The target was 4-hydroxybenzoyl-CoA thioesterase from Bacteroidota.

Target sequence: MKRFEYFHTVTFEETNVVGNVYFSNYVKWQGTCREHFLLEKTPQVLQDMENGLALVTLGCSCNYVGELHAFDKVLIAMYLISISQNKLKLKFEYFRGENIVAQGTHEIGFFTRKEERLHPTHIPEYIVSELSFYTLAE

Starting minibinder sequence: GHFEYRPSRAQIRDFIERNAEEAEELKDLVLAFVPNNFEAEVEAEHDAIMAENGGEVTDDAIDRLLDLIEEVTEEEEELEAAQ

Folding the sequences together gives this model.
Amino acid sequence: MKRFEYFHTVTFEETNVVGNVYFSNYVKWQGTCREHFLLEKTPQVLQDMENGLALVTLGCSCNYVGELHAFDKVLIAMYLISISQNKLKLKFEYFRGENIVAQGTHEIGFFTRKEERLHPTHIPEYIVSELSFYTLAE
Amino acid sequence: GHFEYRPSRAQIRDFIERNAEEAEELKDLVLAFVPNNFEAEVEAEHDAIMAENGGEVTDDAIDRLLDLIEEVTEEEEELEAAQ
């Protein structure tokens, strides 16, 4: 099973007064992980974005089952759930060591910008091809 | 704990209004917010609305399509919960 892995060390500013990571940071990490994937595996997207390609977040979710604290090392694993039309859906699993502490989803729409307006467009084939290696088994 | 975000009705309306001037653009943008299982149904309703009003993108047409997006999104959530 192939997954894209992003490692994050929790910072003090990401925690609340009781020491737990504030829930919105998990969602922020979905965006960070996705961006690392794009830069590392599909760097062509940077040029396409300069030429009008836009990625719009259409939704996201996170279920929290364990706690994280400052300086915990978190593995964030990303998988492809599905691709359809101009949209894709990603799954995220969050690990502290071998223990899962959260799971989430993230949905992205692909658009092209023409004269300040956005039009749905097909996901670039080089992104589809690369993401296919990360398809969620089962 | 659970967190979930989806664009609100107002955010979707604003996105559509900024980006669609013609009936075909409206259709494309509406379908971007619709679950896959419901795309054919929503497309058919869009086409019916456009046939009623001569293809004009009106506030009433947008309101009706936003109602439909909400209905099919709720229905999809119910189907997923049943699995």

All structures and binding outcomes described here were predicted by computation, and none was measured.

The Y5N+E39Q mutations severely compromised predicted affinity for the target. In the starting design, the first baseline, binder Y5 lay in the first strand, where it packed against the target's C60 and shared a backbone hydrogen bond with it. E39, in the third helix, formed a salt bridge with the target's K87. The variant could not be placed with confidence, so the loss of the ring, the charge or both may have been responsible.

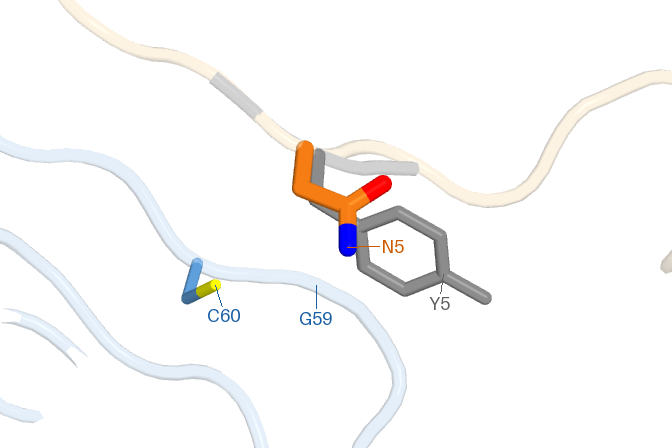
Y5N beside target G59 and C60, with the old side chain in gray, the new one in orange and target residues in blue. The close-ups each come from a single predicted structure, whose polar contacts are dashed; only those that persist from model to model count as bonds in the text.

Modelled binding after F3D+Y5K was much weaker. Binder F3 had rested against the target's F23, V27 and Y64 while its backbone paired with C62. No reliable bound structure emerged once both aromatic residues of the strand became charged. Burying charges against a largely nonpolar surface is costly, which offered a likely explanation.

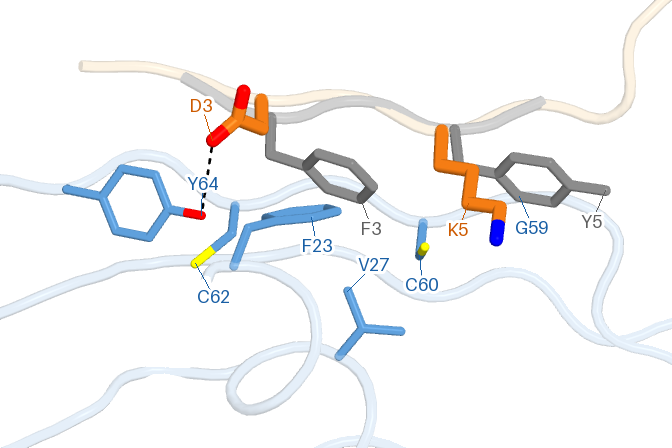
F3D+Y5K with target F23, V27, G59, C60, C62 and Y64.

Swapped into the baseline, E4Y+F15Y impaired predicted binding. Binder Y4 packed on the target's S61 just as E4 had. In the first helix, F15 had touched target F111 and L118, but Y15 kept only L118, perhaps because its hydroxyl suited that greasy patch poorly. New polar contacts from binder R6, E76 and E80 to the target's L58 backbone, K89 and T105, respectively, did not rescue the variant.

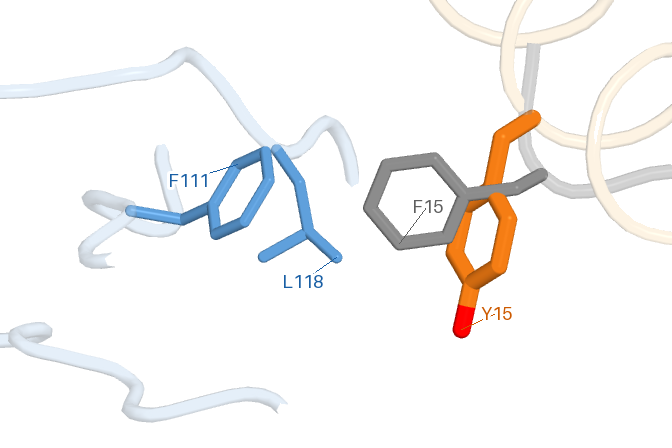
F15Y with target F111 and L118.

Computed scoring placed F3H+F15Y far below the baseline. Both binder phenylalanines had occupied hydrophobic sites, and with more polar rings in their place, the model found no convincing way to dock the binder. F15Y had still allowed a bound structure in the previous variant, which suggested that F3H, or the pairing of the two, added to the damage.

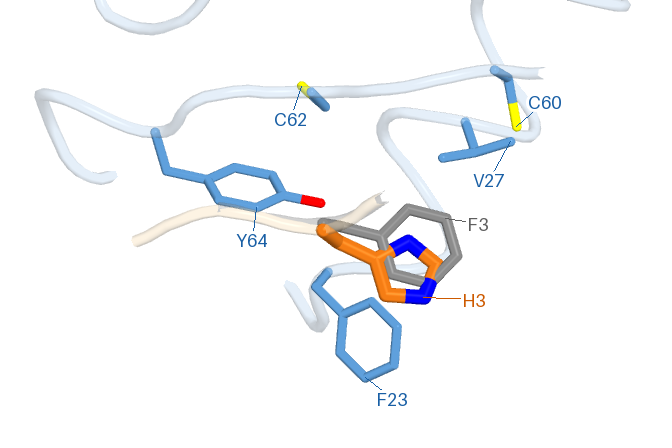
F3H with target F23, V27, C60, C62 and Y64.

The A32G variant's predicted affinity sank below the baseline. In the binder's second helix, the methyl group of A32 had packed against the target's F111. G32 lost that contact and only grazed target L58, N86 and K87. Even a small nonpolar side chain therefore seemed useful here, although glycine may also have loosened the helix.

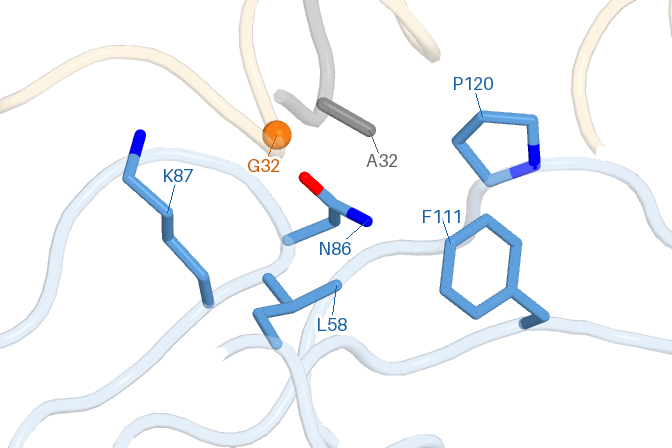
A32G with target L58, N86, K87, F111 and P120.

The H2L+R6D mutations sharply reduced expected affinity. Binder H2 had packed against and hydrogen-bonded to the target's N63, while R6, just past the strand, formed a salt bridge with target E107 despite lying near K89. Leucine could not supply that hydrogen bond, and aspartate would be expected to repel E107. The variant's position on the target was too uncertain to tell which mattered more.

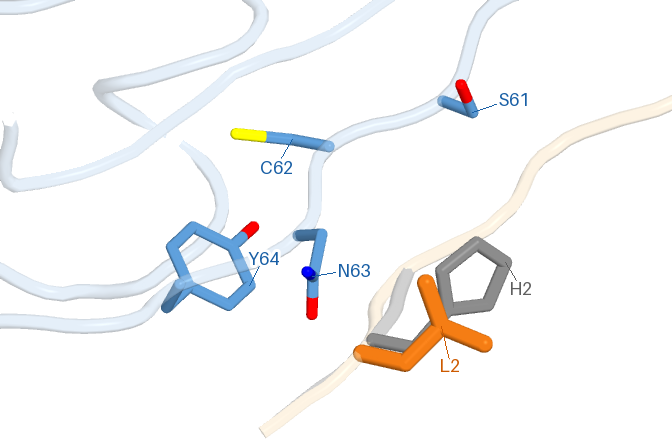
H2L with target S61, C62, N63 and Y64.

Predicted binding after E21R was stronger. Binder E21, in the loop between the first two helices, had packed on the target's R117 and formed a salt bridge with it. R21 kept the packing but put two positive charges close together, normally a drawback. However, binder E25 now formed a salt bridge with R117, and this change of partner may have more than paid for the repulsion. E21R was carried forward into the baseline.

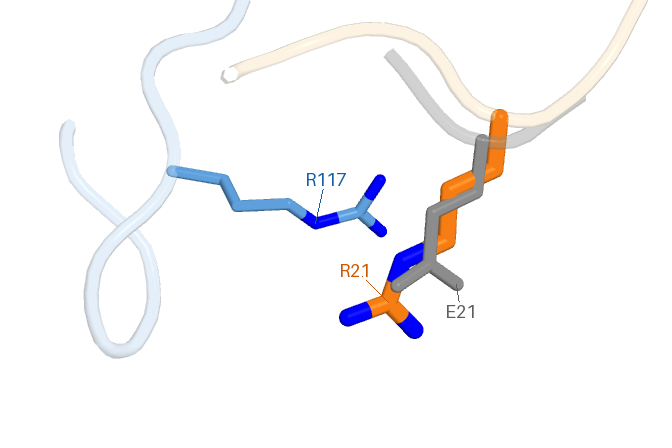
E21R with target R117.

Introduced into this new baseline, A20D greatly impaired modelled binding. Neither alanine nor aspartate at this binder loop position touched the target consistently. Elsewhere, the bridge from binder E25 to target R117 disappeared, as did packing of binder Y5 on target G59, while binder N36 and E39 gained hydrogen bonds to target S82 and S84. The effect appeared indirect, possibly through a shift in the loop, and the contacts did not fully explain its size.

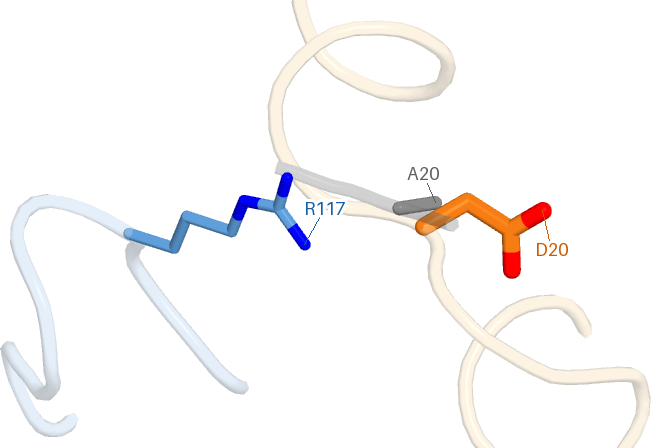
A20D with target R117.

Scoring of F3H+N36W put its predicted binding below the baseline. Binder H3 kept the backbone bond to target C62 and the packing on F23 and Y64, but no longer reached V27. In the third helix, N36 had hydrogen-bonded to the target's S84, whereas the bulky W36 merely brushed K87. The binder's strand also lost the H2 hydrogen bond to target N63 and the Y5 contact with target G59, so either site could have contributed.

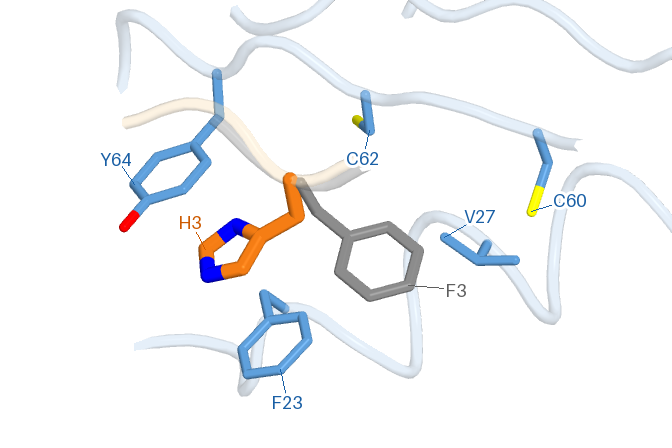
F3H shown against target F23, V27, C60, C62 and Y64.

The Y5A+L29S variant's computed affinity fell far below the baseline. Binder Y5 had covered the target's G59 and C60, and L29, in the second helix, had leaned on target P120. Shrinking both stripped nonpolar surface from separate parts of the interface, which plausibly explained why no dependable complex was predicted.

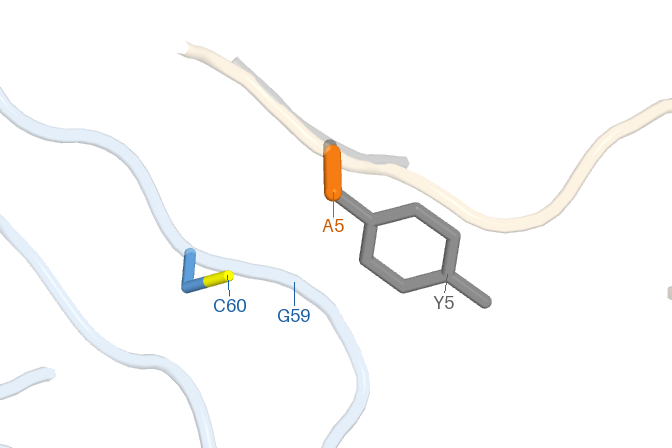
Y5A with target G59 and C60.

The F3I+E4R mutations compromised predicted affinity. Binder I3 kept the backbone pairing and packed on target F23, C62 and Y64, but missed V27. R4 packed on the target's S61, as glutamate had. Binder H2 again lost its hydrogen bond to target N63, and Y5 its contact with target G59. Keeping position 3 hydrophobic was thus not enough in this pair, perhaps because the strand sat less snugly.

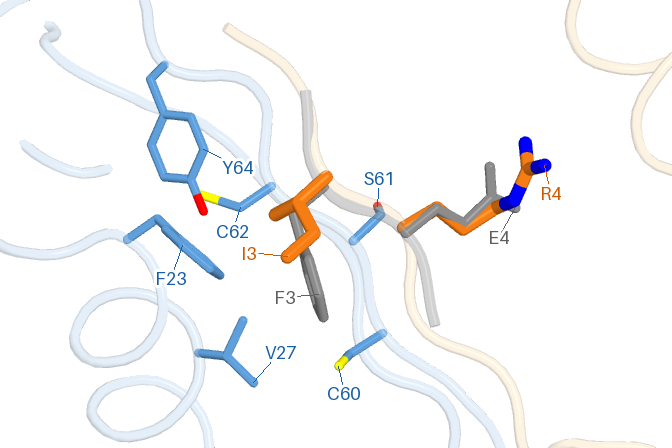
F3I+E4R with target F23, V27, C60, S61, C62 and Y64.

Modelled binding after F3H alone was weaker. Binder H3 still paired with the backbone of target C62 and packed on F23, but gave up V27 and Y64, and binder Y5 came away from target G59. With no second mutation to cloud the comparison, the smaller, more polar ring appeared to fill this hydrophobic site less well than phenylalanine.

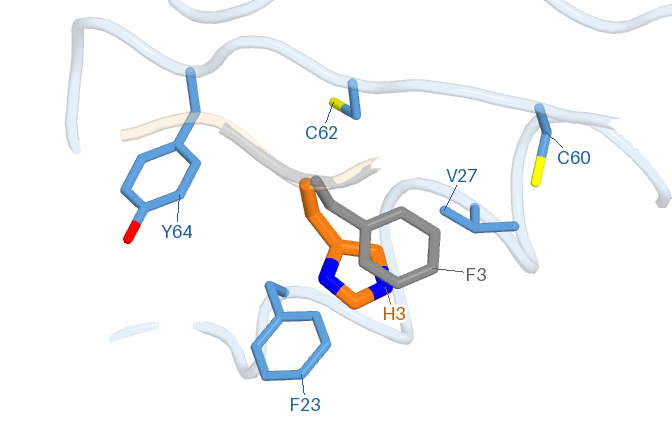
The single mutation F3H with target F23, V27, C60, C62 and Y64.

Placed in the baseline, E4N+R21F impaired expected binding. Binder N4 still packed on the target's S61, and F21 still packed on the target's R117, now without a like charge beside it. The contacts did not explain the decline, but they showed that removing an apparent repulsion was no guarantee of a gain.

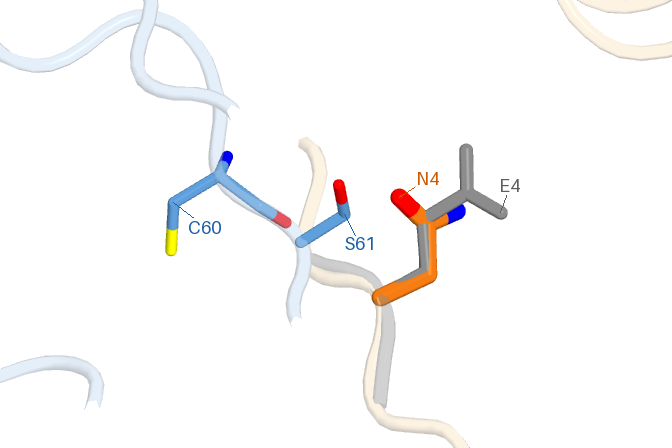
E4N with target C60 and S61.

Computed scoring placed F3H+A32V above the baseline. Binder H3 packed on target F23 and Y64, again without V27. Where A32 had packed only on the target's F111, V32 reached L58, F111 and P120, and its backbone hydrogen-bonded to K87. Binder N19 gained a backbone hydrogen bond to target R117, although binder P7 and F33 lost their packing on target L58, and N36 its bond to target S84.

Because F3H alone had lowered predicted affinity on the same baseline, the gain pointed to A32V. The trend from glycine through alanine to valine suggested a hydrophobic hollow with room to fill. Both mutations were carried forward.

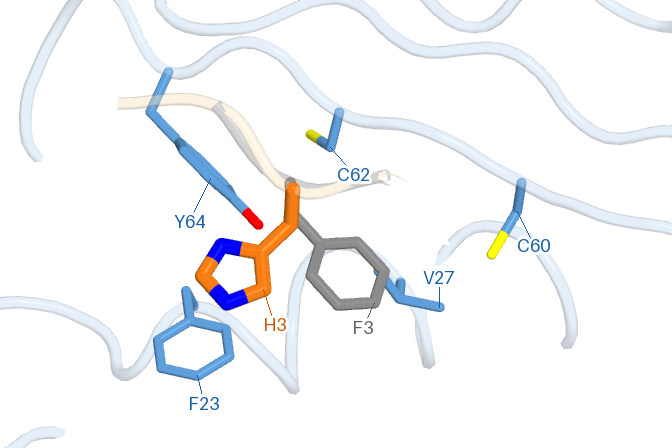
F3H with surrounding target residues F23, V27, C60, C62 and Y64.

The Y5W+E74A variant's predicted affinity rose above the baseline. By this stage, binder Y5 offered only its backbone hydrogen bond to the target's C60. W5 kept that bond and spread its larger ring over target T57, G59 and C60, plausibly because glycine's lack of a side chain left room for a flat indole. Position 74, in the binder's fourth helix, had no lasting target contact before or after. Tryptophan was therefore the likelier cause, though it was not tested alone, and both mutations joined the baseline.

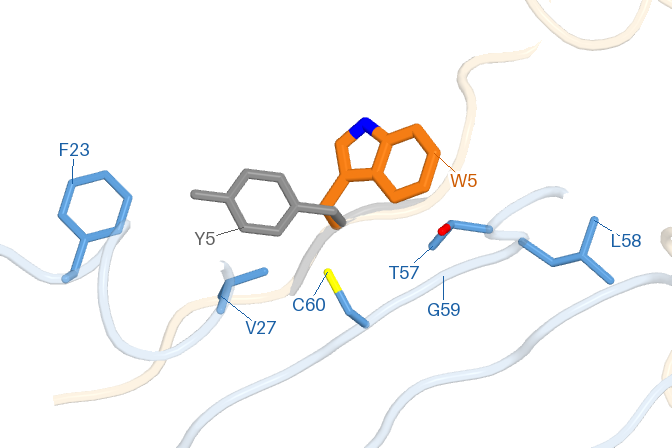
Y5W with target F23, V27, T57, L58, G59 and C60.

The R18N+F33Y mutations lowered expected affinity. In the binder's first helix, R18 had only skimmed the target's R117, and N18 did the same. F33, in the second helix, was touching target L58 again in this baseline, and Y33 preserved that contact. A hydroxyl near a nonpolar surface or a less stable first helix might have been costly, but the contacts left the cause open. The baseline stayed unchanged.

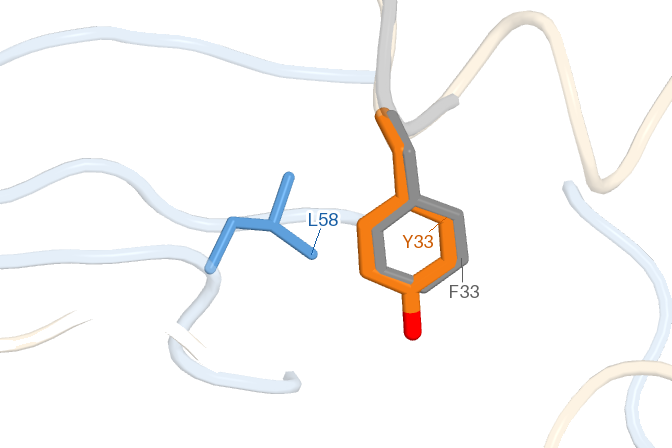
F33Y with target L58.

The best design overall combined F3H, Y5W, E21R, A32V and E74A. It had a confidently modelled interface and was predicted to bind far better than the starting design.

Final sequence: GHHEWRPSRAQIRDFIERNAREAEELKDLVLVFVPNNFEAEVEAEHDAIMAENGGEVTDDAIDRLLDLIEEVTAEEEELEAAQ

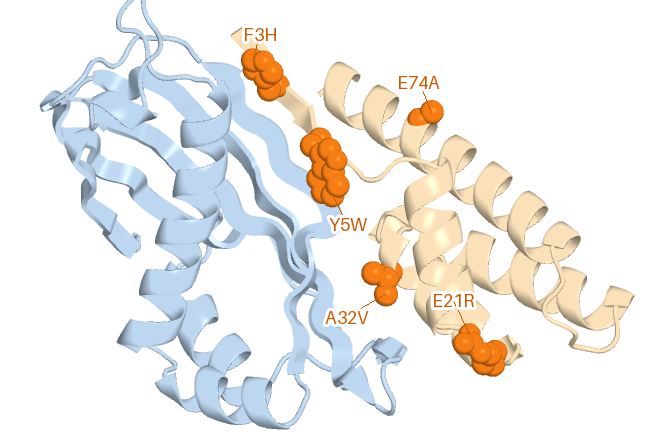
The whole final complex, with the target in pale blue, the binder in pale orange and side chains that differ from the start as orange spheres.

Taken together, the predictions favored a binder strand that paired with the target's backbone at C60, C62 and Y64 through binder positions 5, 3 and 1. Position 5 seemed to need a large aromatic, with tryptophan covering target T57, G59 and C60. At position 3, phenylalanine beat histidine in the only direct comparison, even though histidine survived in the final design. Restoring F3 beside V32 and W5 remained untested.

The predictions also favored nonpolar side chains against the target's L58, F111, L118 and P120. Valine at binder position 32 had the clearest support, accompanied by F15, L29 and F33. Around these hydrophobic contacts, the best model kept hydrogen bonds from binder H2 to target N63, from N19 to the target's R117 and L118, and from the backbone of binder positions 31, 32 and 34 to target K87. Salt bridges joined binder R6, E25, E39 and E80 to target E107, R117, K87 and K89, respectively, and arginine was preferred to glutamate at binder position 21.

The clearest things to avoid were glycine at binder position 32 and aspartate at position 20. Variants with small or charged residues at position 5, tyrosine at 15 or 33, or any tested replacement for E4 also fared worse in the predictions, but each carried a second mutation, so those warnings were less certain.